Scientist: The target is a DUF177 domain-containing protein from Sporomusa.

Target sequence: MKINITHLRKELGSNQPFSFEASARELGLDNQAIWADSMMVEGCVINKGMIYEIAGKIHATMNQSCSRCLEDMVTILTVPFSEEYREADFEKSSEALVQELNYFSGDEIDITDLIRENILLAEPINPVCSENCRGLCPQCGVNLNINTCGCNSTKTDPRLAVLEKLLSKD

Starting binder: PGPAERERRKRAAIAQLLITFELRKIKFTEVMMGLLDEAGPGNKKMNEYIIRRYFRLFEKLGAMNARMIAEVRAQ

A model of the two together, with the target as the first chain:
């Protein structure tokens, strides 16, 4: 995923919008199986001199399971990204510039690693289908958002079950 | 809920965060291994670059983990 900056390079303070489709395969994420294959990346590159600011959003779709009721859910994510890229200056200290991970050379800036990393960090920790999700009945496993069950909510605390055994003369 | 139940829920939430972040480390490692495999063992500069990027990525994940645990403890 490369952004051509040939024209942008000529004018300090100018900007260049970009918009393109990316795939989970292009990002090396097809082995994760949870990302929809098509993603939309949009943003802007701003020429700040030796620094190019790249900022935008990734629109991606995830297939997840609700952490409470286990129902399949589709999550639409808008993932912001912002990073500064610096043109390599090999005359001054090329080894130090290579070790600083956001350098480029030539008229193209490769943002593949930027997009991949922001997607990897954006995955929700505990996705829920609704903040009011009732989850599964702990006894029968029925989805309490859709159905009700006759399971008894007055069950004895497991710690008290030991006491009941002791009282039964068995 | 009472104080004892609130503390139990906090411990459970922290345990779940720790498990989730370990699973994410595995996912990140799988992506990194795929990139290293594509680059090949003879491409030392590319291999070093990939490893450095993923070290930084693991640091960012660690910072997220610490921040979320602190938020749970503050509740």
């Amino acid at each position: 995923m490369k952004i051509n900056i040939t024209h942008l390079r000529k004018e300090l303070g100018s900007n260049q919008p970009f918009s393109f489709e990316a795939s989970a395969r292009e990002l090396g994420l097809d082995n994760q199986a949870i990302w929809a294959d098509s993603m939309m990346v949009e943003g802007c590159v701003i020429n700040k001199g030796m620094i190019y600011e790249i900022a935008g959003k990734i629109h991606a779709t995830m297939n997840q399971s609700c952490s409470r009721c286990l129902e399949d859910m589709v999550t639409i994510l808008t993932v912001p990204f912002s990073e500064e890229y610096r043109e390599a200056d090999f005359e001054k200290s090329s080894e130090a510039l290579v070790q600083e991970l956001n350098y480029f050379s030539g008229d193209e800036i490769d943002i593949t690693d930027l997009i991949r990393e922001n997607i990897l960090l954006a995955e929700p920790i505990n996705p829920v289908c609704s903040e009011n999700c009732r989850g599964l009945c702990p006894q029968c496993g029925v989805n309490l958002n859709i159905n009700t069950c006759g399971c008894n909510s007055t069950k004895t605390d497991p710690r008290l079950a030991v006491l009941e055994k002791l009282l039964s003369k068995d | 809920p009472g104080p004892a139940e609130r503390e139990r829920r906090k411990r459970a939430a922290i345990a779940q965060l720790l498990i989730t972040f370990e699973l994410r480390k595995i996912k990140f490692t799988e992506v990194m291994m795929g990139l290293l495999d594509e680059a090949g063992p003879g491409n030392k500069k590319m291999n070093e670059y990939i490893i450095r990027r993923y070290f930084r990525l693991f640091e960012k994940l660690g910072a997220m983990n610490a921040r979320m645990i602190a938020e749970v403890r503050a509740q």

Nothing here is measured: all structures and effects on binding are computed predictions.

What does p.Tyr49Ser do to the binder?

Colleague: Predicted binding is greatly reduced. Binder Tyr49, in helix 2, hydrogen-bonds to target Asp113, and with serine the binder cannot be placed reliably. Serine keeps a hydroxyl but is probably too short to reach.

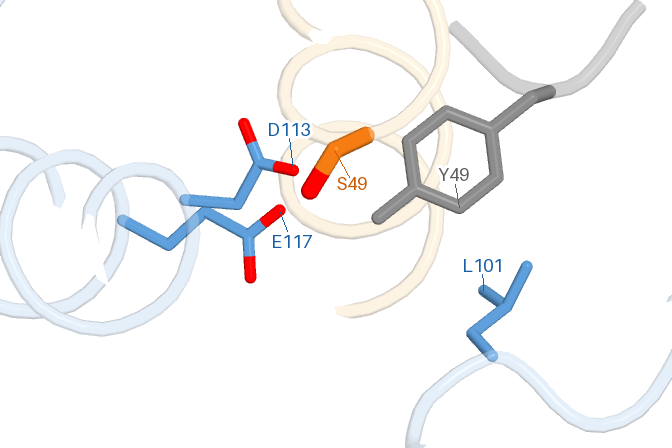
The p.Tyr49Ser variant on the parent's pose, with the old side chain gray, the new orange, and target Leu101, Asp113 and Glu117 blue. In every panel, a dashed line is a polar contact in that particular model; only those that persist from model to model count as bonds in the text.

Scientist: How about p.Lys27Arg, in helix 1?

Colleague: It far outperforms the start in silico and becomes the parent for subsequent trials. Lysine lies against target Gln32 and forms a salt bridge with Glu123. Arginine keeps that bridge, hydrogen-bonds to target Asn31 and touches Leu120. Its broader charged group plausibly serves several partners at once.

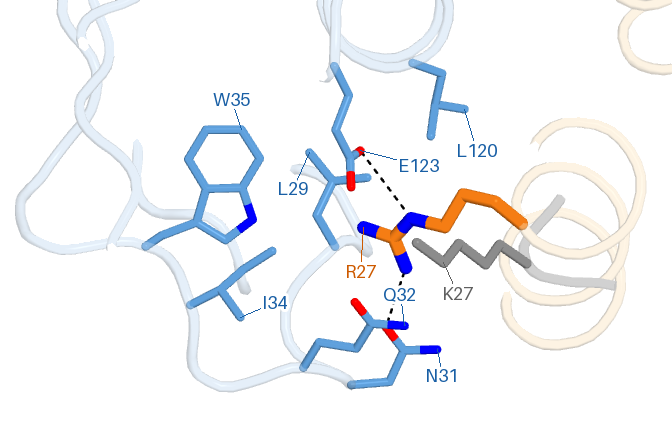
The p.Lys27Arg replacement with target Asn31, Gln32, Leu120 and Glu123.

Scientist: And p.Leu18Pro/p.Arg52Trp?

Colleague: The pair ranks much lower. In the parent, binder Leu18 rests on target Leu167, while binder Arg52 grazes target Gln99 and Leu101. The variant has no dependable pose. Proline may break helix 1, but the tryptophan could also contribute.

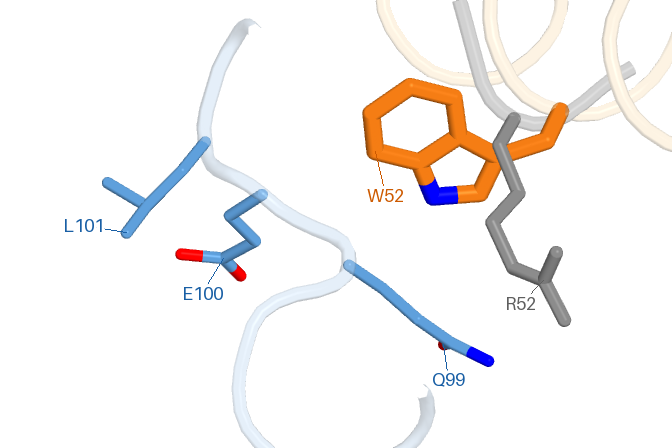
The p.Arg52Trp replacement beside target Gln99, Glu100 and Leu101.

Scientist: What happens with p.Arg27Ser?

Colleague: The modelled interaction gets much weaker. The arginine's contacts with target Asn31, Leu120 and Glu123 disappear, and the binder sits differently, with serine finding no stable partner. This position seems to need both reach and positive charge.

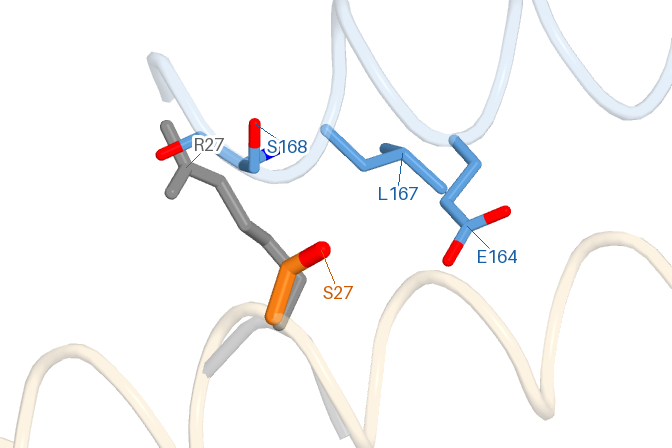
The p.Arg27Ser replacement, parent overlaid on the new pose, with target Glu164, Leu167 and Ser168.

Scientist: What about p.Glu48Leu, in helix 2?

Colleague: It is computed to be unfavorable. Neither side chain holds a target contact, yet the pose shifts. Binder Leu23 and Arg24 leave target Ile125, and Arg24 loses its hydrogen bond to the target's Leu120 backbone. Local contacts don't explain why.

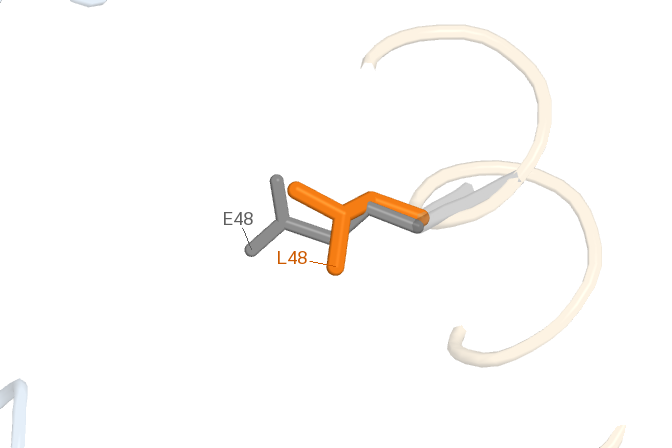
The p.Glu48Leu replacement, parent overlaid on the new pose, with no target residue nearby.

Scientist: How does p.Ile14Leu/p.Lys60Met fare?

Colleague: It underperforms badly in silico. Binder Ile14 and Lys60 lie against target Leu167 and Leu121, respectively; in the variant's different pose, neither replacement keeps a contact. Losing positive charge near an acidic surface may matter, but this trial cannot separate the two changes.

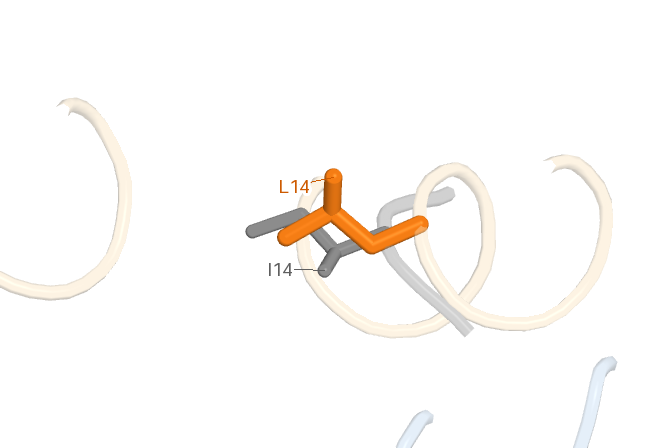
The p.Ile14Leu replacement, parent overlaid on the new pose, with no target residue in range.

Scientist: And p.Arg56Leu?

Colleague: Predicted binding is reduced. From helix 2, binder Arg56 forms a salt bridge with target Glu83 and leans on Leu101. Leucine holds neither, and the pose changes. A hydrophobic side chain apparently cannot stand in for the long, charged one.

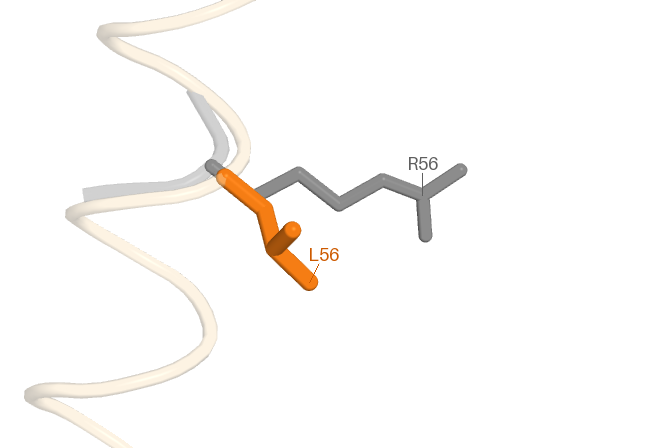
The p.Arg56Leu replacement, parent overlaid on the new pose, without target neighbors.

Scientist: What comes of p.Gln16Tyr, in helix 1?

Colleague: It ranks far lower. The parent's glutamine has no lasting contact, whereas tyrosine hydrogen-bonds to target Ser67 and the Ile125 backbone and lies against Ile125 and Asn126. However, binder Leu23 and Arg24 lose target Ile125, and binder Arg27 loses target Leu120. The ring may displace packing worth more than it adds.

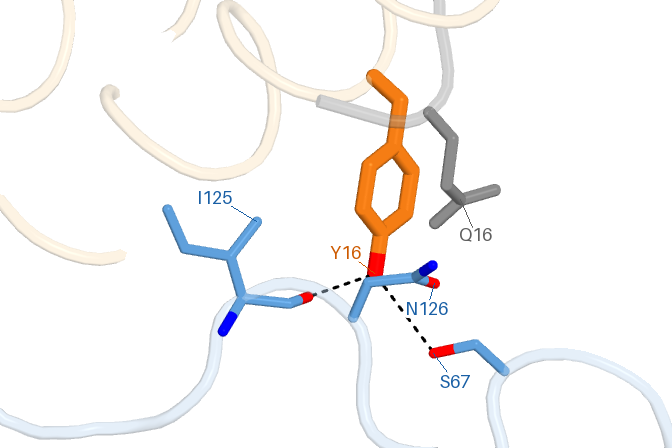
The p.Gln16Tyr replacement with target Ser67, Ile125 and Asn126.

Scientist: What about p.Met32Tyr/p.Leu61Ala?

Colleague: Predicted binding is improved, and this becomes the parent, with Arg27 retained. Binder Met32 has no stable partner, but Tyr32 lies against target Arg116, and aromatic rings generally suit arginine's flat, charged group. Binder position 61 only brushes target Leu121 either way. Elsewhere, binder Arg24 gains a hydrogen bond to that leucine's backbone, while binder Arg27 and Phe28 lose some packing. Neither replacement can be credited alone.

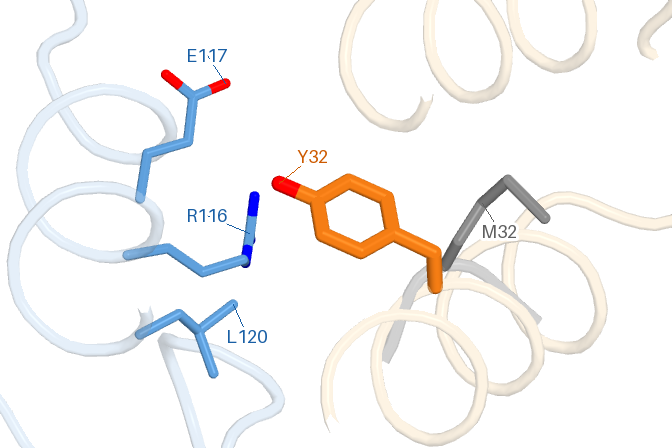
The p.Met32Tyr replacement with target Arg116, Glu117 and Leu120.

Scientist: And p.Phe58Met, in helix 2?

Colleague: It is computed to be highly unfavorable. Binder Phe58 has no persistent target contact, yet with methionine no reliable pose emerges. The interface doesn't explain this; perhaps the ring supports the binder's own fold.

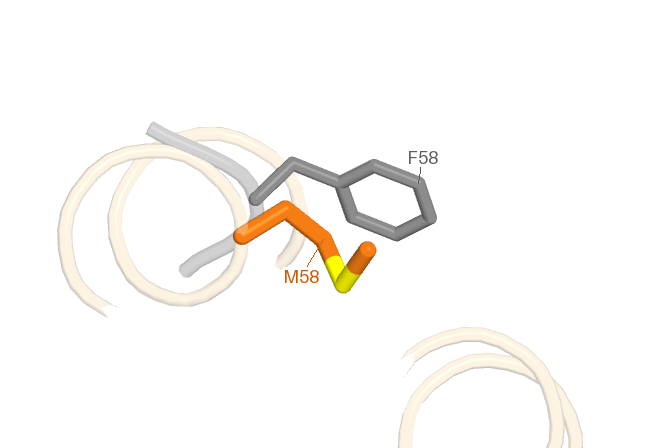
The p.Phe58Met variant on the parent's pose, with no target residue nearby.

Scientist: What does p.Leu23Lys/p.Leu57Glu do?

Colleague: The modelled interaction weakens sharply. Binder Leu23 covers target Ile125, and binder Leu57 nestles among target Glu117, Leu120 and Leu121. The variant has no convincing placement. Both replacements put charge against hydrophobic surface, and glutamate may also repel Glu117, so either could be responsible.

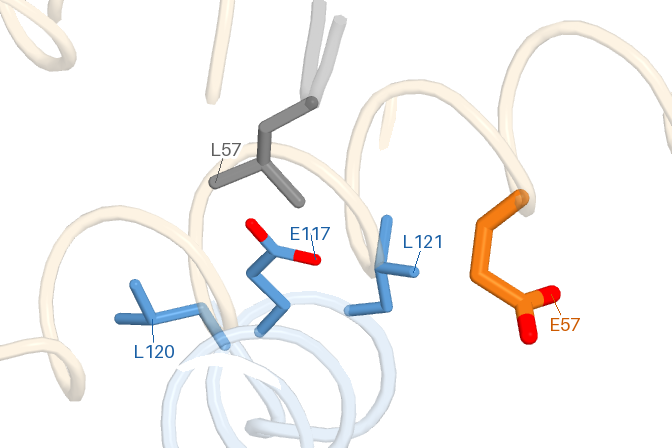
The p.Leu57Glu replacement on the parent's pose, with target Glu117, Leu120 and Leu121.

Scientist: How about p.Val31Ile/p.Leu57Phe?

Colleague: That pair underperforms in silico. Binder position 31 still meets target Leu120, and position 57 keeps its partners, but the pose shifts. Binder Tyr32 trades target Arg116 for a hydrogen bond to Glu117, and binder Leu23 loses target Ile125. The added bulk may disturb a close fit.

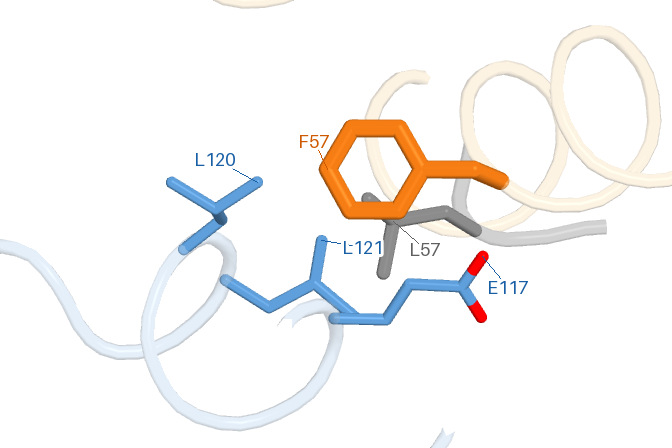
The p.Leu57Phe replacement with target Glu117, Leu120 and Leu121.

Scientist: And p.Arg53Tyr?

Colleague: Predicted binding falls steeply. Binder Arg53, in helix 2, forms salt bridges with target Asp113 and Glu117 and hydrogen-bonds to Asn102 and the Leu101 backbone. Tyrosine keeps none of this, and the binder sits differently. A neutral ring presumably cannot satisfy that acidic pair.

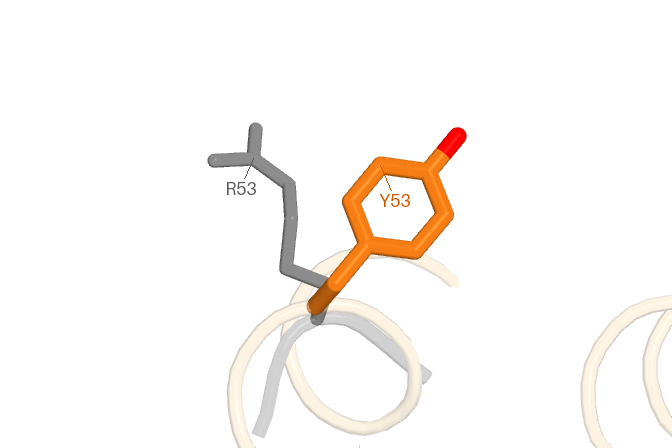
The p.Arg53Tyr replacement, parent overlaid on the new pose, with no target residue in range.

Scientist: What happens with p.Thr20Glu, in helix 1?

Colleague: Predicted binding is essentially unchanged, so the parent stays. Threonine rests on target Ile125, while glutamate only skims Ile125 and Asn126. Binder Arg27 regains target Leu120, which may compensate.

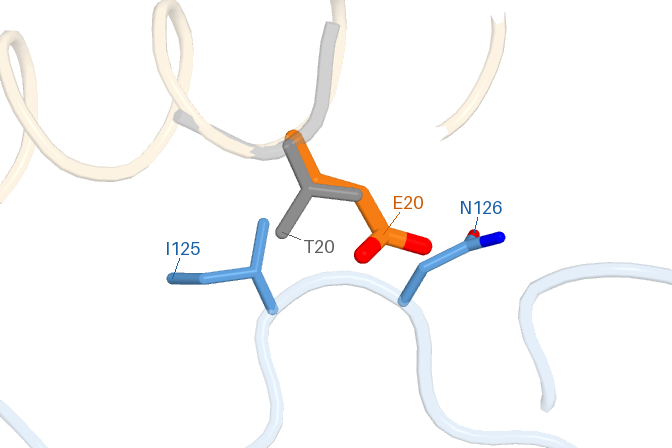
The p.Thr20Glu replacement with target Ile125 and Asn126.

Scientist: How does p.Tyr32Phe compare?

Colleague: It ranks about level and is not kept. Phenylalanine gives up target Arg116 and lightly touches Glu117 and Leu120. Thus neither the hydroxyl nor that Arg116 contact appears essential, which cautions against crediting them for the earlier gain.

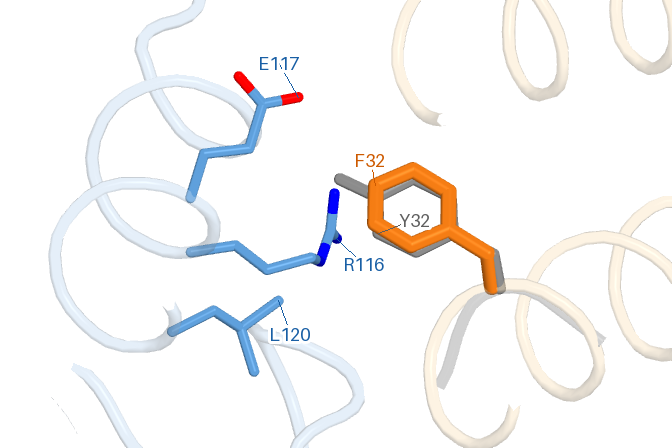
The p.Tyr32Phe replacement with target Arg116, Glu117 and Leu120.

Scientist: And p.Met64Gln?

Colleague: The modelled interaction is about as strong, and the parent stands. Binder Met64, in helix 2, lies against target Leu121, which glutamine hardly reaches. That contact seems to contribute little.

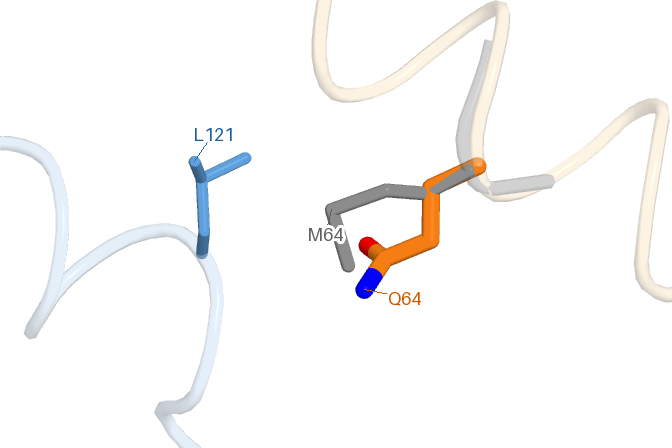
The p.Met64Gln replacement beside target Leu121.

Scientist: Which design ranks highest overall?

Colleague: The one carrying p.Lys27Arg/p.Met32Tyr/p.Leu61Ala. It far outperforms the start in silico, and its interface is predicted with confidence.

Its sequence is: PGPAERERRKRAAIAQLLITFELRKIRFTEVYMGLLDEAGPGNKKMNEYIIRRYFRLFEKAGAMNARMIAEVRAQ

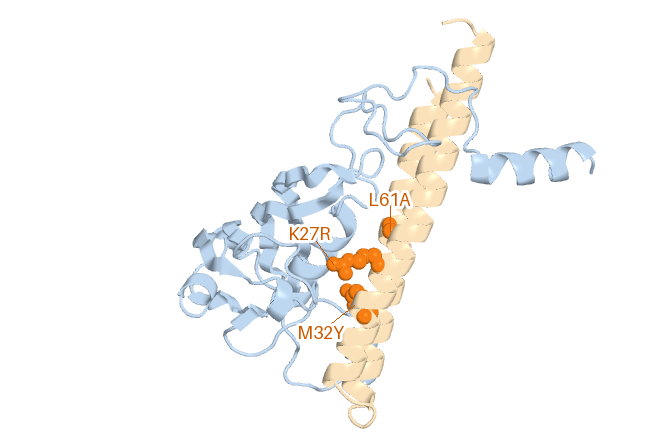
The final complex, target pale blue and binder pale orange, with side chains that differ from the start as orange spheres.

Scientist: What does this target want from a binder?

Colleague: The predictions favor arginines facing its acidic residues: binder Arg27 at target Glu123, binder Arg53 at target Asp113 and Glu117, and binder Arg56 at target Glu83. They also favor tyrosine over serine at binder position 49, reaching target Asp113.

Alongside these, the target's Leu120, Leu121 and Ile125 take hydrophobic partners, including binder Leu23, Phe28, Val31 and Leu57, though none of those is changed alone. Binder Arg24 hydrogen-bonds to the target backbone there. Either tyrosine or phenylalanine serves at binder position 32, together with Ala61, while positions 20 and 64 tolerate glutamate and glutamine.

The predictions argue against removing the salt-bridging arginines or placing tyrosine at binder position 16. Paired trials also caution against charge or extra bulk on the hydrophobic face, and against proline within a helix. Even binder Glu48 and Phe58, which lack lasting target contacts, are best retained on this evidence.